# Changing a nanobody against molybdopterin synthase sulfur carrier subunit

The target was the bacterial molybdopterin synthase sulfur carrier subunit.

Target sequence: MITIKYFASLKSIAEKEEDSLDIENPISIDQLSDIISKTAPKMGAVIREKKVMISVNQEMASADTIIRDGDEVAFLPPFSGGSI

Starting nanobody, numbered sequentially: EVQLVESGGGLVQPGGSLRLSCAASGFTISDYDVGWFRQAPGQEREFVALISSLDDSTDYSDSAKGRFTISRDNAKNTVYLQMNSLKPEDTGVYFCAAALLDVEDPLEDPKDYWGQGTQVTVSS

A model of the two together, with the target as the first chain:
């Protein structure tokens, strides 16, 4: 199970502050955006368009980041250099 | 002209406190999500604290929870970071940033502004 947190104004876009997701295998950020799109299509879209900052276990994620069972994923507003 | 200016940094002993200020000019800071970030030499920039434009809710990194408080004074167009129980690992340059993602059309290009940073040094 992974934990998903939506920070600040992203709570309104996702219409929730927190969620959890069961995964069988590690997933990419693109695969996570596909899953999120099923219940929050606007949130899925901003993830794909790279309009949000993403952290995994409180470390900034990159396009190559892999999300594993037990990870905490946070979505933050789009500060410049958001993949630091 | 749009500007964010941080102040309040300095040298402090472990266990001490500092209050950082982030003053905005040229725009209304309460319309933006505002965050504090920090960067130690040779390290990546790290999220510290965030305050929401929509409902003033706050979010903190694990390292900041229980020690730091972000707040906003709309009359002064300023966001603050109260830092208590400071540790040597809190040493770094602290940046204020403001970001706007249009909630009604989140696919439009976002706007963001950054301050130049204020140095915080926690040393015995």
């Amino acid at each position: 199970m992974i934990t998903i947190k939506y920070f600040a104004s992203l709570k309104s876009i996702a219409e929730k502050e927190e969620d959890s997701l069961d995964i069988e295998n590690p997933i990419s950020i693109d695969q996570l955006s596909d899953i999120i799109s099923k219940t929050a299509p606007k949130m899925g879209a901003v993830i794909r368009e790279k309009k949000v900052m993403i952290s995994v276990n409180q470390e900034m994620a990159s396009a190559d980041t892999i999300i594993r069972d037990g990870d905490e994923v946070a979505f933050l507003p789009p500060f410049s250099g958001g993949s630091i | 002209e749009v500007q964010l200016v941080e102040s309040g940094g300095g040298l402090v002993q472990p266990g001490g406190s500092l209050r950082l200020s982030c003053a905005a000019s040229g725009f209304t800071i309460s319309d933006y999500d505002v965050g504090w970030f920090r960067q130690a030499p040779g390290q990546e920039r790290e999220f510290v604290a965030l305050i929401s434009s929509l409902d003033d809710s706050t979010d903190y990194s694990d390292s900041a929870k229980g020690r730091f408080t972000i707040s906003r004074d709309n009359a002064k167009n300023t966001v603050y970071l109260q830092m208590n129980s400071l540790k040597p690992e809190d040493t770094g340059v602290y940046f204020c940033a403001a970001a706007l993602l249009d909630v009604e059309d989140p696919l439009e290009d976002p706007k963001d502004y950054w301050g130049q940073g204020t140095q915080v040094t926690v040393s015995s």

Every structure and outcome here was a computed prediction, and none was checked by experiment.

## Trial 1: A98L/A99V

In the binder's CDR3, A98 grazed target F79, and A99 lay against target P77, P78 and F79. With both enlarged, the nanobody was far less likely to bind, by the model, so the start remained the working design. No reliable complex emerged, possibly because one or both side chains lacked room.

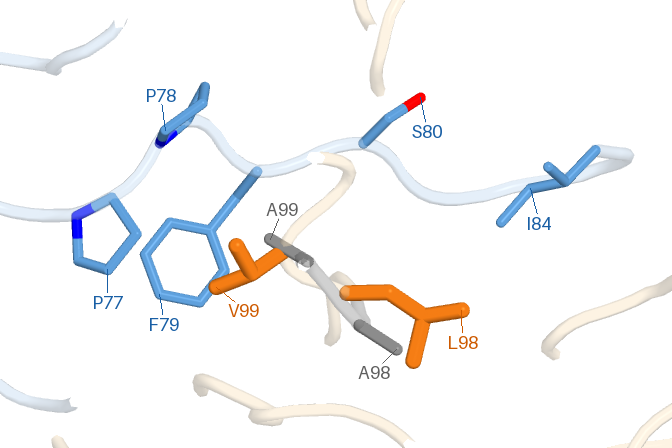
A98L/A99V near target P77, P78 and F79, with old side chains gray, new ones orange and target residues blue. Throughout, dashed lines are the polar contacts of just the one model drawn; the text goes by what most predictions agree on, which may be fewer bonds.

## Trial 2: S53W/D112L

CDR2's S53 brushed target S9, while CDR3's D112 hydrogen-bonded to target S80. The variant was expected to bind about equally well and was not kept. W53 rested on target S9 and L112 on target F79, so added nonpolar contact may have offset lost hydrogen bonds.

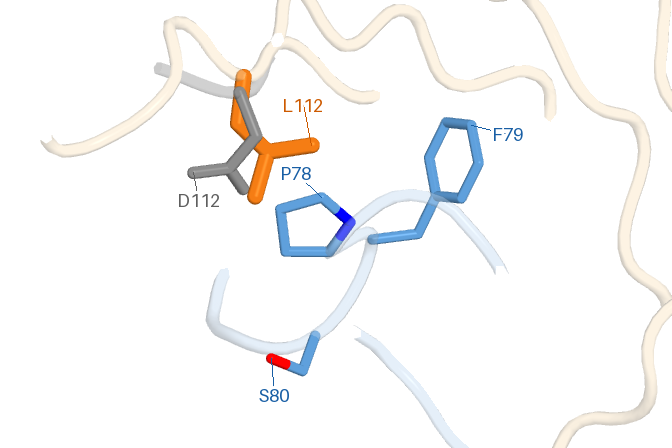
D112L beside target P78, F79 and S80.

## Trial 3: A99V/D112L

This trial combined changes at binder A99, against target P77 to F79, and binder D112, bonded to target S80. The result was expected to be a stronger binder and became the working design. V99 kept alanine's three partners, and L112 met target F79, plausibly burying more of this hydrophobic stretch. Neither change was tested alone, but tolerance of valine made A98L the likelier problem in trial 1.

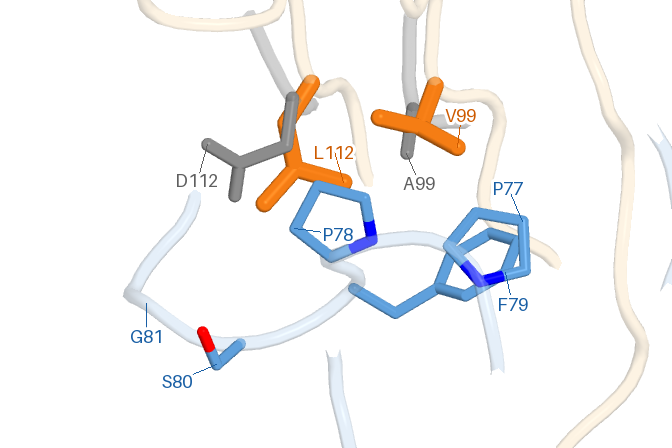
A99V/D112L around target P77, P78, F79 and S80.

## Trial 4: A97I/P106L

In CDR3, A97 touched target F79, and P106 touched the target's helical residues I13 and V46. By the model, the changes made binding less likely, and they were dropped. I97 still met target F79, but binder L50 lost that contact, while L106 traded target I13 for K42. The added bulk may have disturbed either fit.

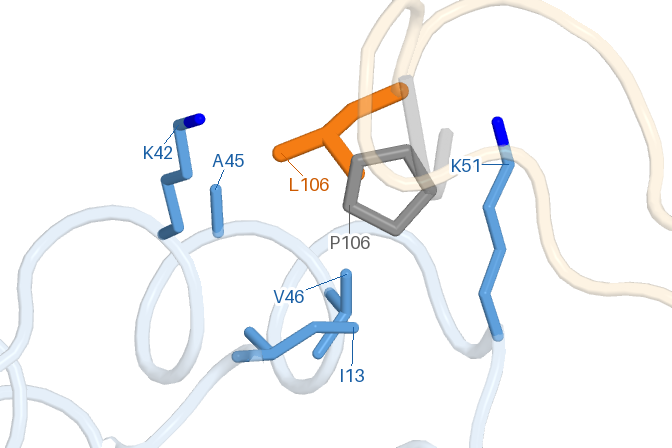
P106L among target I13, K42, V46 and K51.

## Trial 5: D33P/S57L

CDR1's D33 hydrogen-bonded to the backbone and side chain of target S9, and CDR2's S57 to target K11. A far weaker binder was expected, so the working design stood. The model could not place the variant with confidence. Neither new side chain could form those hydrogen bonds, which offered a likely explanation.

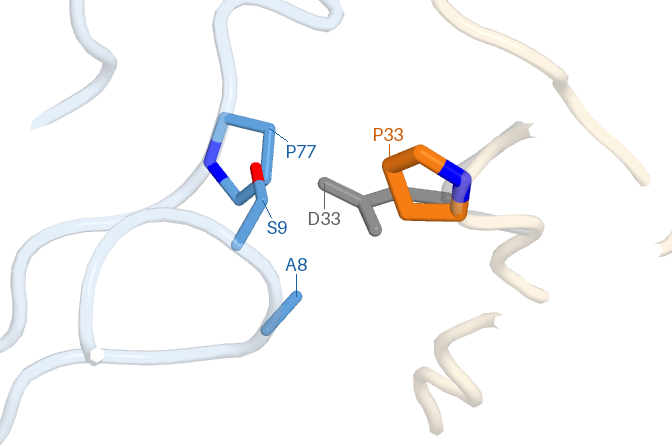
D33P, overlaid on the earlier design's pose, near target A8, S9 and P77.

## Trial 6: L50Y/L112Y

CDR2's L50 nestled among target F7, A8, P77 and F79, the last also touched by CDR3's L112. With two tyrosines, the nanobody was far less likely to bind, by the model, and was set aside. Y50 contacted target F7, L76 and P77, and Y112 shifted to target S80. Both had left F79, suggesting that the larger, more polar rings fitted poorly around it.

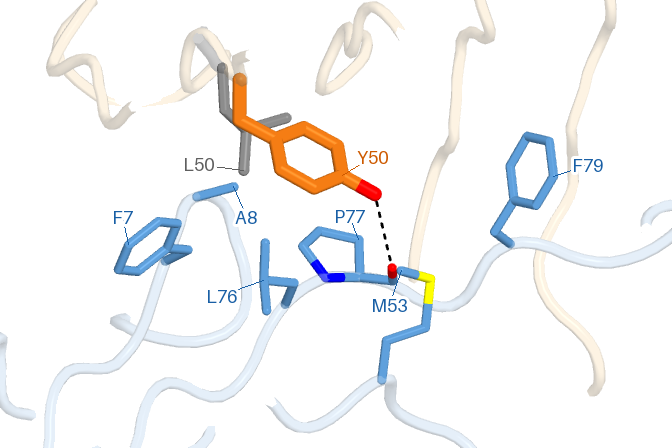
L50Y among target F7, A8, L76, P77 and F79.

## Trial 7: L54Y/L112I

CDR2's L54 leaned on target S9, and CDR3's L112 on target F79. Expected binding strength stayed about level, leaving the working design unchanged. Both replacements kept those partners, and binder W114 gained a hydrogen bond to the backbone of target F79. Isoleucine apparently supplied much the same nonpolar cover as leucine.

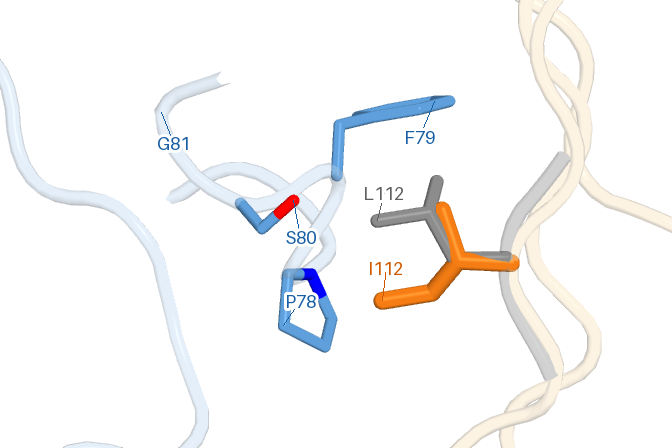
L112I beside target P78, F79 and S80.

## Trial 8: S52L/P106V

CDR2's S52 sat against target A8, and CDR3's P106 against target I13 and V46. This variant was expected to be a far weaker binder and was discarded. Its placement was uncertain. Leucine may have crowded target A8, or losing the rigid proline may have loosened CDR3, as could also have happened in trial 4.

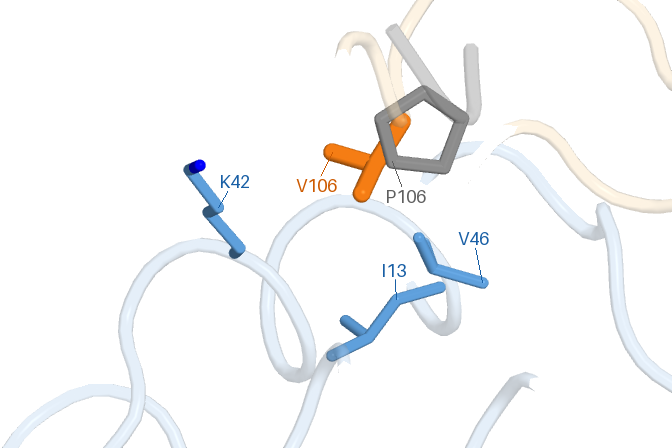
P106V near target I13, K42 and V46.

## Trial 9: D33N/L54I

Binder D33 and L54 both touched target S9, with D33 also reaching target A8 and P77. Binding became far less likely, by the model, and neither change was kept. No dependable structure resulted. Since position 54 had accepted tyrosine, suspicion fell on D33N: a neutral amide generally accepts hydrogen bonds less strongly than a carboxylate.

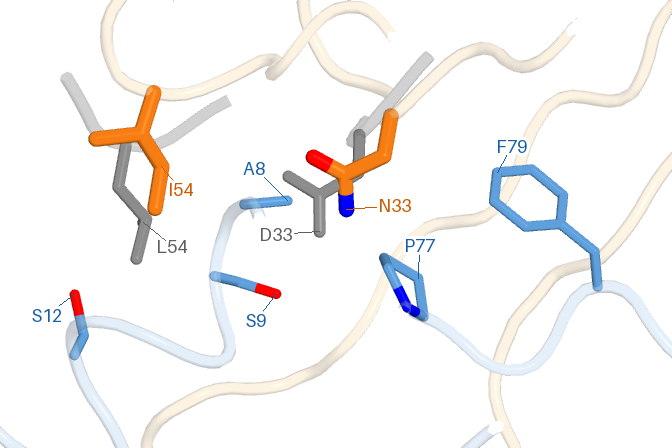
D33N/L54I near target A8, S9 and P77.

## Trial 10: V103K/L107D

In CDR3, V103 touched target I13, while L107 lay along target A45, V46 and E49, its backbone bonded to target K51. The charged variant was expected to be a weaker binder and was not adopted. K103 and D107 only skimmed target K42 and K51, respectively, and binder P106 left target I13 and V46. Charges probably suited this hydrophobic helical surface poorly.

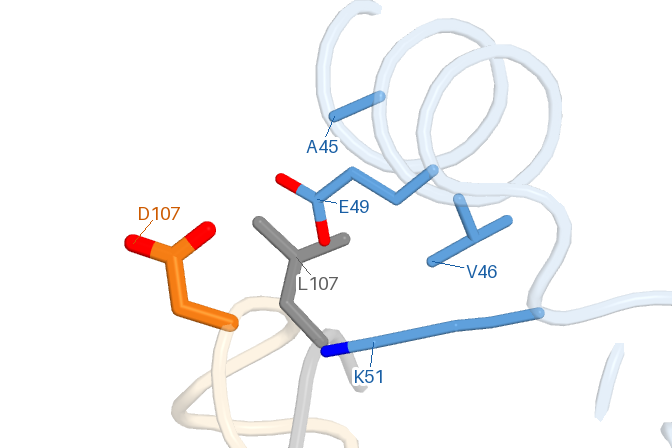
L107D beside target A45, V46, E49 and K51.

## Trial 11: L54V/L101I

CDR2's L54 contacted target S9, and CDR3's L101 spanned target I13 and P78. By the model, the new pair was more likely to bind, and it entered the working design. V54 stayed on target S9, while I101 lay against target P77 and P78. Isoleucine's branching may have fitted these prolines better, although the two changes were not separated.

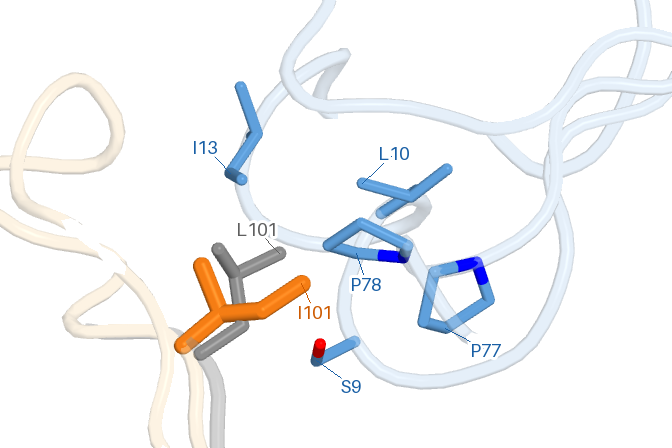
L101I among target I13, P77 and P78.

## Trial 12: S57D/V103L

Binder S57 hydrogen-bonded to target K11, and binder V103 touched target I13. The variant was about as likely to bind, by the model, so the working design stayed. D57 formed a salt bridge with target K11 but approached the like-charged target E17, perhaps cancelling the benefit. L103 kept target I13, while binder E104 lost its bonds to target K42.

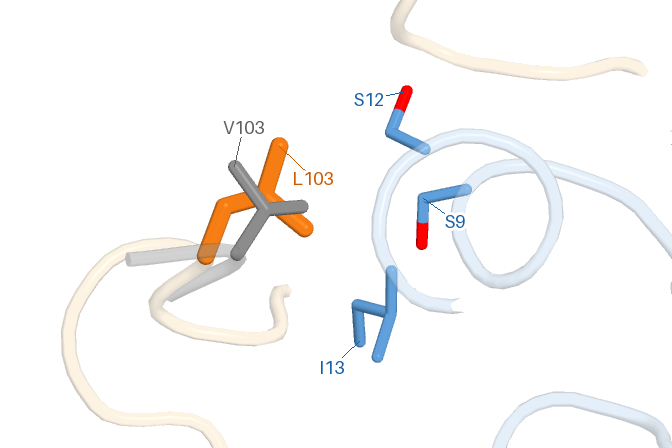
V103L near target S9, S12 and I13.

## Trial 13: D59L/D109E

CDR2's D59 touched target F7, hydrogen-bonded to target A8's backbone and paired with target K11; CDR3's D109 paired with target K51. The changes were expected to give a weaker binder and were rejected. L59 met target F7 and L76, and E109 scarcely reached target K51. Losing the polar bonds probably outweighed a new salt bridge from binder D55 to target K11.

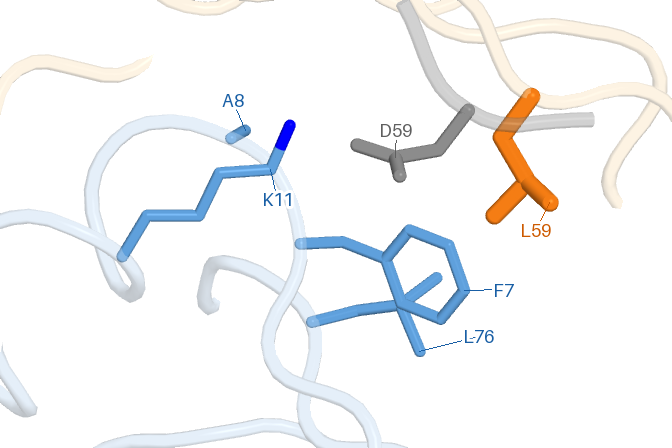
D59L among target F7, A8, K11 and L76.

## Trial 14: D59I/D109P

The same binder aspartates, salt-bridged to target K11 and K51, became isoleucine and proline. The model rated binding less likely, and the working design held. I59 touched only target F7, and P109 had no consistent partner. Together with trial 13, this suggested that at least one aspartate mattered, without showing which.

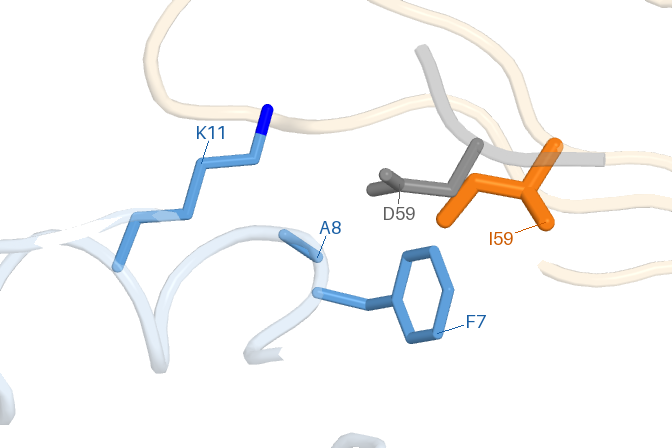
D59I beside target F7, A8 and K11.

## Trial 15: D33K/V99L

Binder D33 hydrogen-bonded to target S9, and binder V99 covered target P77 to F79. Expected to be a far weaker binder, the variant was abandoned. The model found no convincing arrangement. Charge reversal at position 33 was a plausible cause, consistent with its earlier replacements, though leucine might also have overfilled position 99.

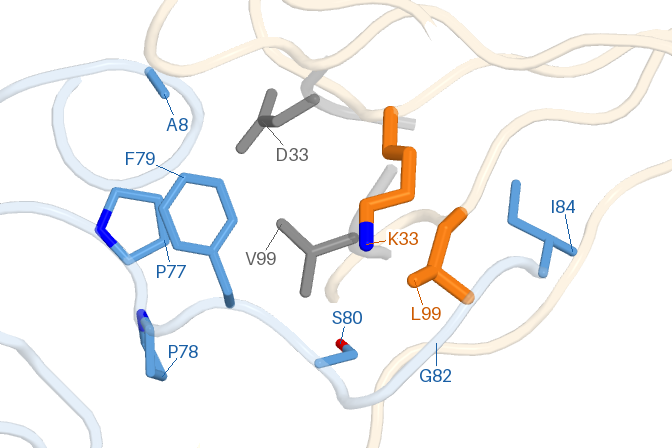
D33K/V99L near target A8, P77, P78 and F79.

## Trial 16: V103L/E108A

In CDR3, V103 rested on target I13, and E108 made only glancing contact with target K51. This variant was more likely to bind, by the model, and became the working design. Both positions kept those contacts, while binder E104 lost its bonds to target K42, so the contacts did not explain the gain. Trial 12 had included V103L without improvement, which hinted at a role for E108A but did not isolate it.

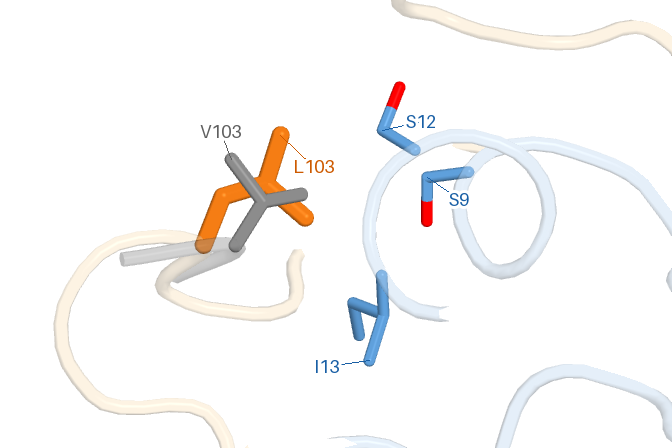
V103L beside target S9, S12 and I13.

## The final design: L54V/A99V/L101I/V103L/E108A/D112L

The best design carried the changes from trials 3, 11 and 16. It was expected to be a far stronger binder than the start, and its interface was predicted with confidence.

Final sequence: EVQLVESGGGLVQPGGSLRLSCAASGFTISDYDVGWFRQAPGQEREFVALISSVDDSTDYSDSAKGRFTISRDNAKNTVYLQMNSLKPEDTGVYFCAAVLIDLEDPLADPKLYWGQGTQVTVSS

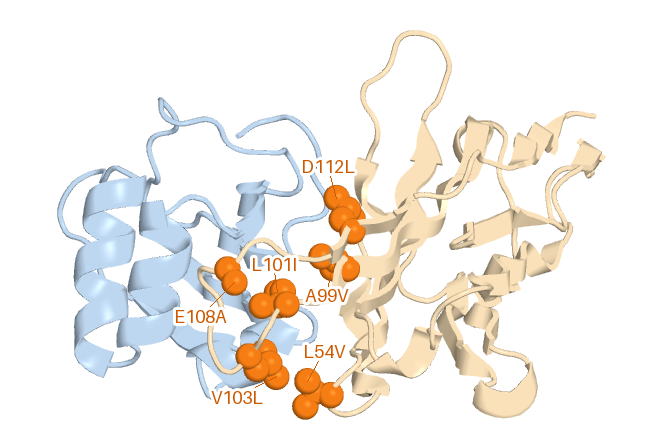
The final complex, with the target pale blue, the binder pale orange and side chains differing from the start as orange spheres.

## What this target wanted from a binder

The predictions favored aliphatic side chains of moderate size around target P77, P78 and F79: binder L50, V99, I101 and leucine or isoleucine at 112, supported by A97 and framework F37 and W114. On the target helices bearing I13 and V46, they favored the binder's nonpolar L103, P106 and L107.

They also favored keeping binder aspartates with specific partners: above all D33 for target S9, then D59 for target A8 and K11, and D109 for target K51.

Because changes came in pairs, individual blame remained an inference. Still, the predictions argued against replacing those aspartates or P106, adding bulk at binder positions 52, 97 or 98, placing tyrosines at 50 and 112, and putting charges at 103 and 107.